# Fitting a minibinder to a hydrophobic helix flanked by charges

An exposed hydrophobic helix poses two chemical problems at once. A binder must cover its nonpolar side chains closely enough to exclude water, and it must accommodate the polar and charged groups beside them. The target here, a putative pterin-4-alpha-carbinolamine dehydratase from Gammaproteobacteria, presents such a surface to a 90-residue minibinder.

Target sequence: MSRTPLASQRELQDFLHQYPQWFVQDGRLHREYQFSGFVQAFGFMTRAALLAEAMNHHPDWSNSYNRVRIDLITHASGGITRLDMELAGKMEALAVCGSGVDC

Starting binder: SKKEKDDKEEYKKYYKEAIAMIKKLEAMIRKAEKKDDKAKFNKKLIKMLKDDIVIFYKQLNNPDLSPEELIELIKELQELIKLLEAIAKD

Predicted starting complex, target first:
């Protein structure tokens, strides 16, 4: 199976401009979300897990009460690919709807 | 007062709605379990869905649950049900 190509610098910069709370940390696409409480944080992770499974692309993440810390990388490619940016964009859409703020 | 009585009746309506939504979600999870579709509903994902239901019930059984928290819970339930319905159509 061929590996997904690494994101070009232009593709990555376009993503980071569109979603400025994401940034590159240790070669990974990183963000921390903060929700109103544990119910909202876990609900976000549950819905994100459904999307990740549908993509067959999964985050490296952790949760502490109302915080969710997320690192995205495509290990088979050795870096950030379109799959990481796609999942991050889907997570952004989920967070807007599930944060207690109007969609 | 009449306003306080109306607010209590509205809260009870939302509470019953939340219960009905959780029961719908439980039925959707049971259906997904029977499909045994690892591509969409593997064992780990089913467990996470069931854990979310436990969390929803614990929140709803909290006697100090505020009206704002109840509305937030209903929004969480709506978004999860909507996503599960979308995935089931694929």
């Amino acid at each position: 199976m061929s590996r997904t190509p690494l994101a070009s610098q232009r593709e990555l910069q376009d993503f980071l401009h569109q979603y400025p709370q994401w940034f590159v940390q240790d070669g990974r696409l990183h963000r921390e979300y903060q929700f109103s409480g544990f119910v909202q944080a876990f609900g976000f992770m549950t819905r994100a897990a459904l999307l990740a499974e549908a993509m067959n692309h999964h985050p490296d993440w952790s949760n502490s009460y109302n915080r969710v810390r997320i690192d995205l990388i495509t290990h088979a490619s050795g870096g950030i690919t379109r799959l990481d940016m796609e999942l991050a964009g889907k997570m952004e859409a989920l967070a807007v709807c599930g944060s207690g703020v109007d969609c | 007062s009449k306003k306080e009585k109306d607010d209590k009746e509205e809260y009870k309506k939302y509470y019953k709605e939340a219960i009905a939504m959780i029961k719908k979600l439980e039925a959707m999870i049971r259906k997904a379990e029977k499909k045994d579709d690892k591509a969409k509903f593997n064992k780990k994902l089913i467990k996470m869905l069931k854990d979310d239901i436990v969390i929803f019930y614990k929140q709803l059984n909290n006697p100090d649950l505020s009206p704002e928290e109840l509305i937030e819970l209903i929004k969480e339930l709506q978004e999860l049900i909507k996503l599960l319905e979308a995935i089931a159509k694929d």

All structures and effects on binding described here are predictions, not laboratory measurements.

At the start, binder helix 2 lays L45, M48, L49, D51, D52, I55, F56 and Q59 along the target face running from F38 to E53. Binder helix 3 meets target Q40, R47, L50 and L51, with binder E76 forming a salt bridge to target R47. Each variant is compared with the parent sequence, meaning the best design up to that point.

## The loop and the start of helix 2

According to the structural model, D37P increases binding to the target. Neither residue at this loop position makes a lasting target contact, but binder F41 now rests on target L50, while binder E72 loses its hydrogen bond to target Q40. Proline restricts the backbone and may help organize the loop. D37P enters the parent sequence.

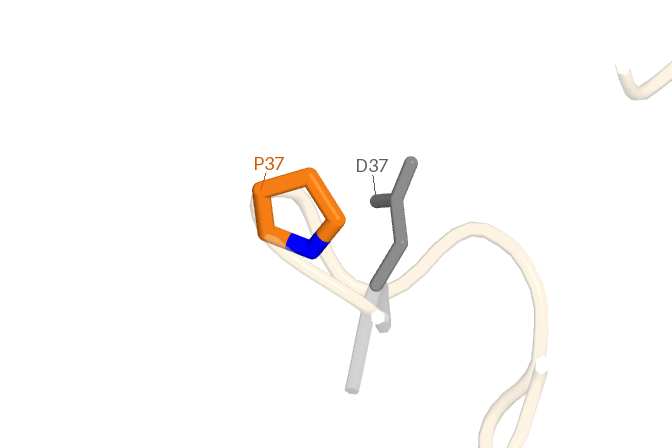
D37P, with the old side chain gray and the new one orange; target residues, blue in the close-ups, are too distant to appear here. In every panel, a dashed line is a polar contact in that particular model; only those that persist from model to model count as bonds in the text.

Our calculations indicate that N42P/L45Q disfavors complex formation. In the loop, proline still touches target E53 but cannot donate the hydrogen bond that asparagine supplies. On helix 2, glutamine keeps target A49 and E53 but loses the leucine's contact with L50. Either loss could be responsible, and the variant is set aside.

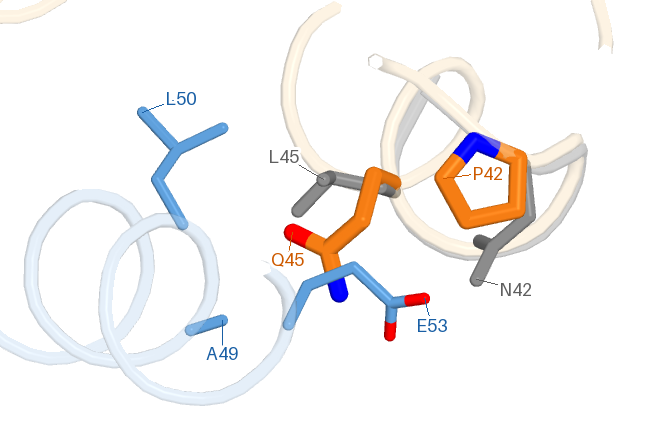
N42P/L45Q beside target A49, L50 and E53.

## The paired faces of helices 2 and 3

Computed against the parent sequence, M48Q/E72I/E79M is strongly negative for binding. In the parent, binder M48 lies against target F42, M45, T46 and A49, binder E72 hydrogen-bonds to target S99, and binder E79 leans on target R47. The variant cannot be placed reliably, so its contacts are unknown. A polar amide on the largely nonpolar patch is a plausible cost, but the replacements cannot be separated, and none is kept.

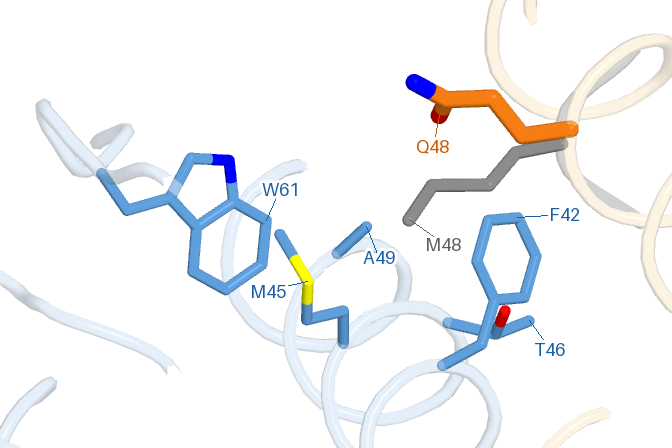
M48Q, overlaid on the parent's pose, with target F42, M45, T46, A49 and W61.

The model predicts that E72S/E76D greatly decreases binding. Both helix 3 side chains become shorter. Serine gives up the hydrogen bond to target S99 and only grazes G100. Aspartate still meets target R47 but loses the salt bridge and the contact with Q40. Helix 2 also loses contacts with target F38, V39 and F42, suggesting that the disturbance spreads across the interface. The parent sequence stands.

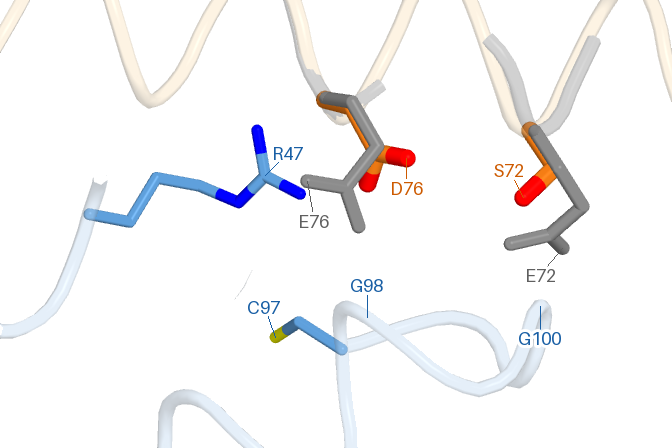
E72S/E76D, with the parent overlaid on the new pose, near target R47, C97, G98 and G100.

By our calculations, D52A/L84F/D90Q favors complex formation. On helix 2, alanine keeps target F42 and lets go of T46. On helix 3, phenylalanine touches target L50 more lightly than leucine does, and the terminal glutamine newly brushes target A54. Binder E72 gains a hydrogen bond to target S36, while binder E76 settles against target G43 and hydrogen-bonds to the backbone of F44. Removing a carboxylate beside an aromatic ring may lower the cost of shedding water, although D52A is not tested alone. All three replacements are carried forward.

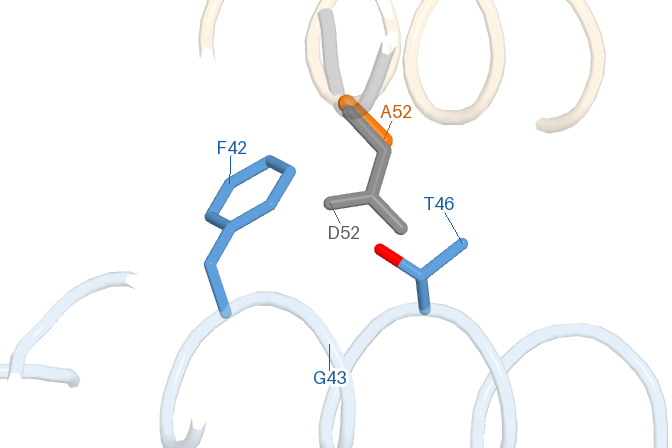
D52A against target F42, G43 and T46.

## The rim of the interface

The computed outcome for K40A/E79M/Q90K is essentially flat for binding. The replacements at binder positions 40 and 90 remove glancing contacts with target E53 and A54. Methionine, on helix 3, keeps target R47 and trades a hydrogen bond to S99 for packing against G98 and S99. Binder K82 gains target S99 and V101, while binder L49 leaves target T46. Gains and losses may cancel, and the parent sequence is retained.

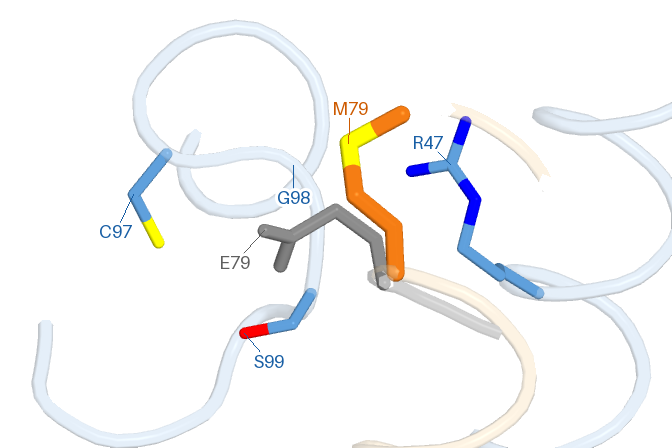
E79M beside target R47, C97, G98 and S99.

According to the model, L45R/Q59A/E72R sharply decreases binding. Binder R45 hydrogen-bonds to the backbone of target L50 and reaches A54, but leaves A49. Farther along helix 2, alanine scarcely reaches target V39, which glutamine covers. Binder R72 keeps the bond to target S36 and adds contact with Q40, while binder E76 loses target G43 and F44. The new contacts may not repay the cost of putting a charge in a leucine's place, though no single cause is isolated. The variant is dropped.

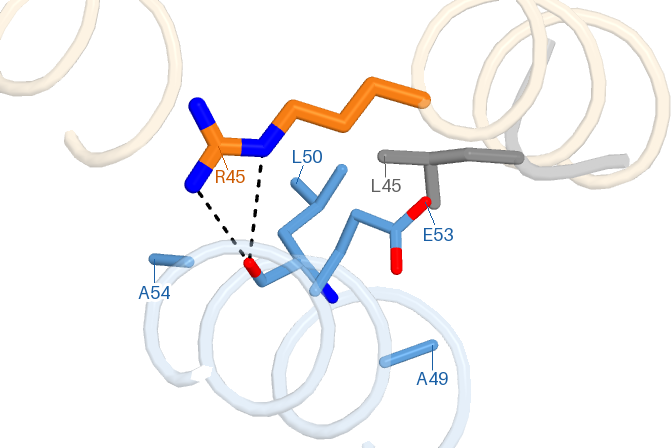
L45R among target A49, L50, E53 and A54.

Our calculations find E79N/F84S roughly neutral toward complex formation. Asparagine stays on target R47, lies against G98 and S99, and hydrogen-bonds to the S99 backbone. Serine, like the phenylalanine it replaces, only skims target L50. Neither the charge at binder position 79 nor the ring at 84 appears essential. The parent sequence is unchanged.

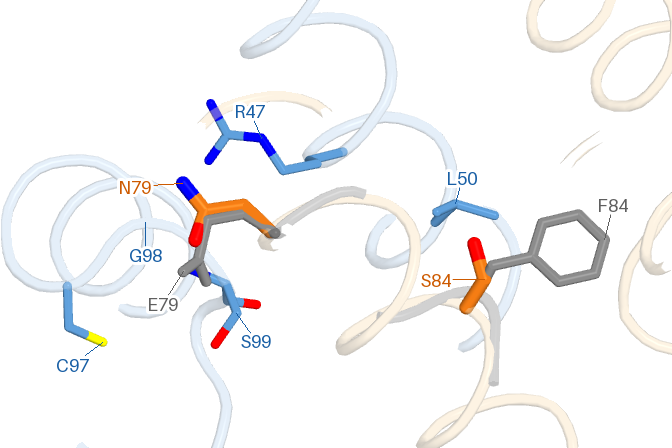
E79N/F84S with target R47, L50, C97, G98 and S99.

Computed against the parent, E72N/I87F makes little difference to binding. Asparagine loses the hydrogen bond to target S36 and just reaches Q40. Near the end of helix 3, phenylalanine presses on target L50, E53 and A54, where isoleucine makes only light contacts. However, binder F41, M48 and L49 lose target L50, A49 and T46, respectively, so the local gain may be offset elsewhere. Neither replacement is adopted.

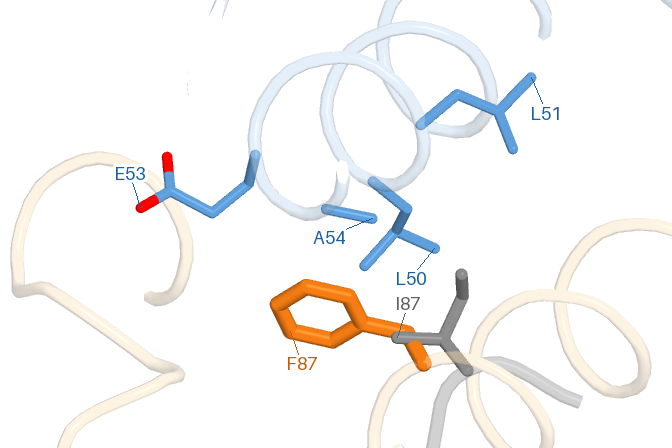
I87F beside target L50, L51, E53 and A54.

## The central strip and the surroundings of target R47

The structural model predicts that M48I/Q59E/E72S greatly decreases binding. Isoleucine leaves target F42, M45 and T46, keeps A49, and meets L50 and E53 instead. Binder E59 adds target F38 to the existing V39 contact, and serine hydrogen-bonds to target Q40 in place of S36. A short, branched side chain may be unable to fill the space that methionine occupies, although the other replacements could contribute. The parent sequence stays.

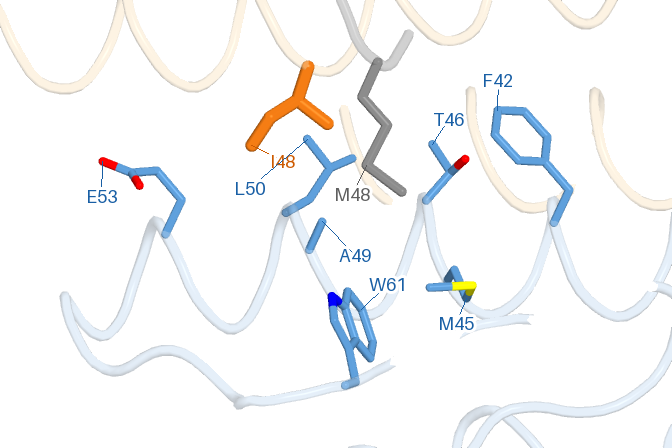
M48I with target F42, M45, T46, A49, L50 and E53.

Our calculations indicate that L83D/F84H strongly disfavors complex formation. In the parent's helix 3, L83 rests on target R47, L50 and L51, whereas binder F84 is marginal. No dependable complex emerges for the variant, which is discarded. Since serine appears tolerated at position 84, the likelier cause is aspartate, which would bring a strongly hydrated charge against the target's leucines.

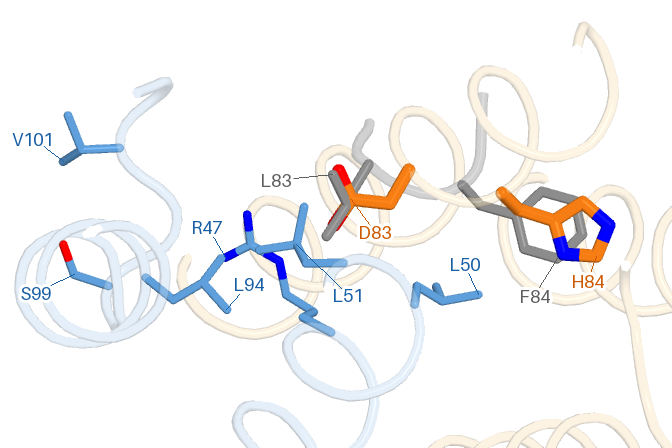
L83D/F84H near target R47, L50, L51, L94 and V101.

For E76D alone, the computed outcome is strongly negative for binding. Aspartate preserves the salt bridge with target R47 but no longer reaches G43 or the backbone of F44. Binder F41 and E72 also lose target L50 and S36, respectively. The two acids differ by one methylene group, so charge is evidently insufficient: glutamate's length probably lets the ion pair form while the rest of the binder stays seated. E76 is retained.

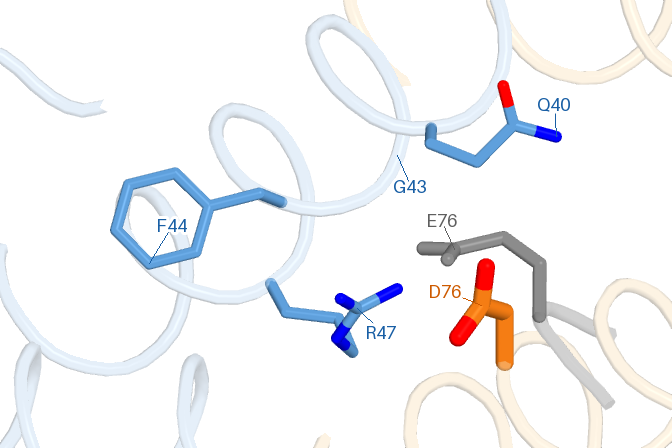
E76D beside target Q40, G43, F44 and R47.

According to the model, M48I/K75S decreases binding by a wide margin. Isoleucine again abandons target F42, M45 and T46, touching only A49 and L50, and the binder shifts on the target. Position 75 of helix 3 has no stable target contact with either side chain. A similar loss with different accompanying replacements strengthens the inference that methionine's reach and flexibility matter. The variant is not kept.

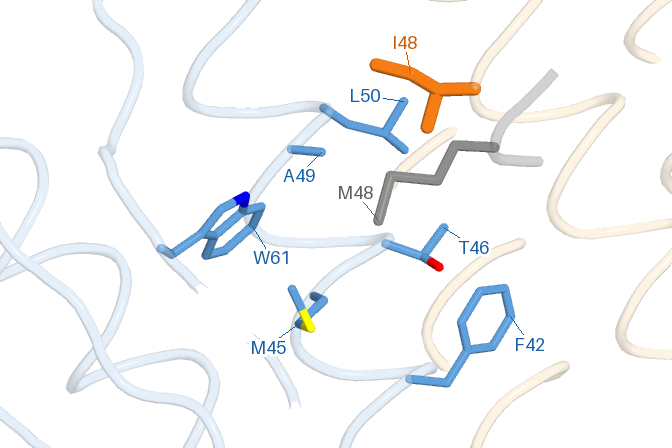
M48I with target F42, M45, T46, A49, L50 and W61.

By our calculations, F41I/E76T heavily disfavors the complex. In the loop, isoleucine loses the phenylalanine's contact with target L50. Threonine makes only a faint contact with target G43, forming neither the salt bridge to R47 nor the hydrogen bond to F44. This fits a need for a long acidic side chain at binder position 76, though the loop may share the cost. The parent sequence stands.

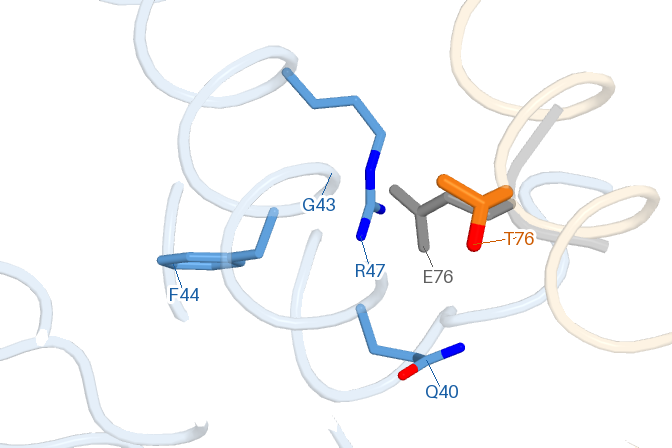
E76T near target Q40, G43, F44 and R47.

Computed against the parent, L80I is strongly negative for binding. This helix 3 leucine lies on target T46 and R47, while isoleucine lies on T46 and L50. Binder F41, L49 and F56 lose target L50, T46 and V39, respectively. Because the two residues are isomers, shape is the probable explanation: branching next to the backbone may alter how both helices sit. Leucine stays.

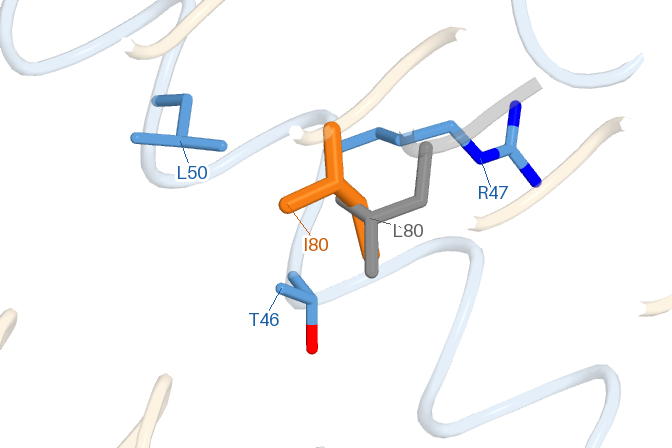
L80I against target T46, R47 and L50.

The model predicts that A52K/E72N/E76P greatly decreases binding. It yields no trustworthy arrangement to compare with the parent, where binder A52 meets target F42, binder E72 bonds to target S36, and binder E76 pairs with target R47. Proline removes that carboxylate and may distort helix 3, while lysine brings bulk and charge to an aromatic surface. Either could be costly, and the variant is set aside.

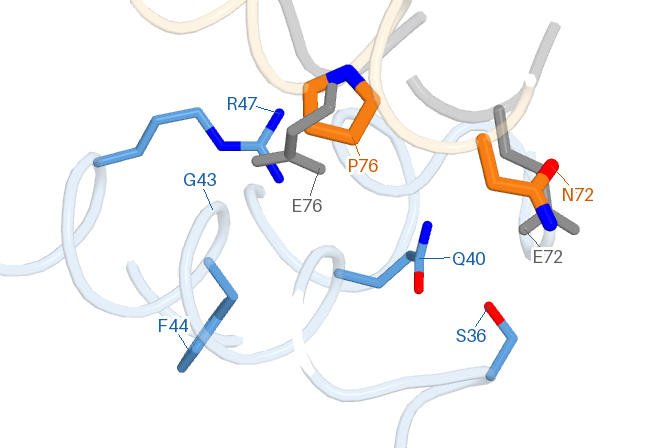
E72N/E76P with target S36, Q40, G43, F44 and R47.

Our calculations indicate that N42Q/E76R/L83Q strongly disfavors complex formation. Its placement is also too uncertain to give contacts. Judging from the parent, arginine would put like charge opposite target R47, binder Q83 would present an amide to target L50 and L51, and binder Q42 might disturb the hydrogen bond to target E53. None is carried forward.

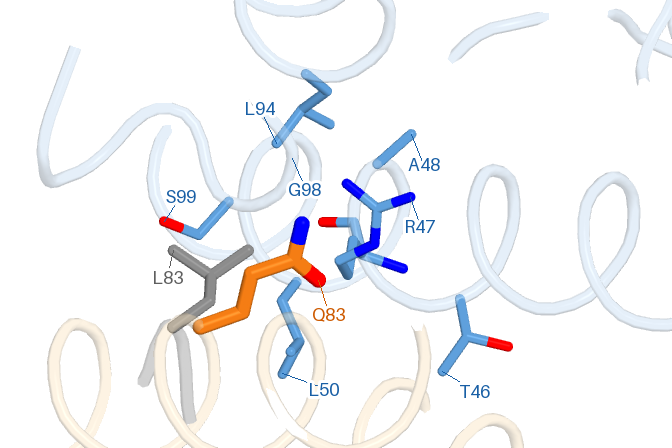
L83Q, overlaid on the parent's pose, near target T46, R47, L50 and L94.

The computed outcome for D51T/E79D is positive for binding. On helix 2, threonine keeps the contact with target F42 while removing a charge. On helix 3, aspartate stays on target R47 and lies against G98 and S99, without the glutamate's hydrogen bond. Binder K82 gains target S99 and V101, and binder E76 loses its bond to target F44. Similar contacts with this target loop appear in the neutral variants carrying E79M and E79N, so they do not explain the gain alone. A less charged surface over target F42 may help, but neither replacement is isolated. Both are kept.

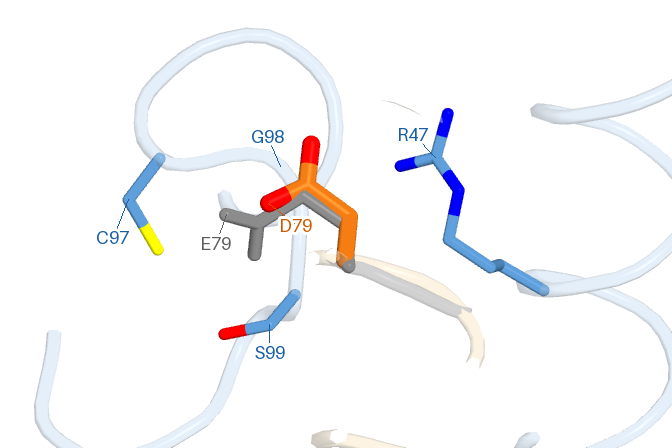
E79D beside target R47, C97, G98 and S99.

## The whole interface

The best design combines D37P/D51T/D52A/E79D/L84F/D90Q. It is predicted to bind far better than the starting binder, and its interface is modelled with confidence.

Final binder: SKKEKDDKEEYKKYYKEAIAMIKKLEAMIRKAEKKDPKAKFNKKLIKMLKTAIVIFYKQLNNPDLSPEELIELIKELQDLIKLFEAIAKQ

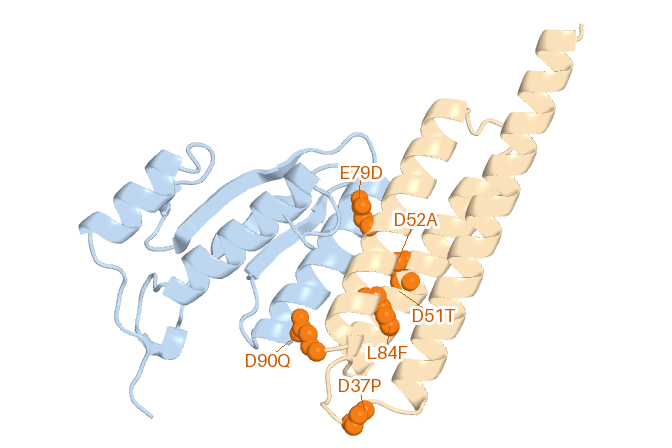
The final complex, with the target pale blue, the binder pale orange and the side chains that differ from the start shown as orange spheres.

The predictions favor a closely fitted nonpolar surface with a well-placed acid beside it. Binder position 48 suits a long, flexible methionine over target F42, M45, T46 and A49. Binder positions 80 and 83 suit leucines, which together cover target T46, R47, L50 and L51. Binder position 76 calls for glutamate, with both the charge and the length to meet target R47. The evidence is most direct for binder E76 and L80, each tested alone. Binder F41, L45, I55 and F56 extend the nonpolar cover toward either end of the target helix.

Around this core, the predictions favor proline at binder position 37 and, less certainly, small uncharged residues at 51 and 52. Binder positions 79, 84 and 87 appear to accept some variety. The changes to avoid are shortening the acid at 76 or removing its charge, branching close to the backbone at 48 or 80, and placing polar or charged groups at 45 or 83.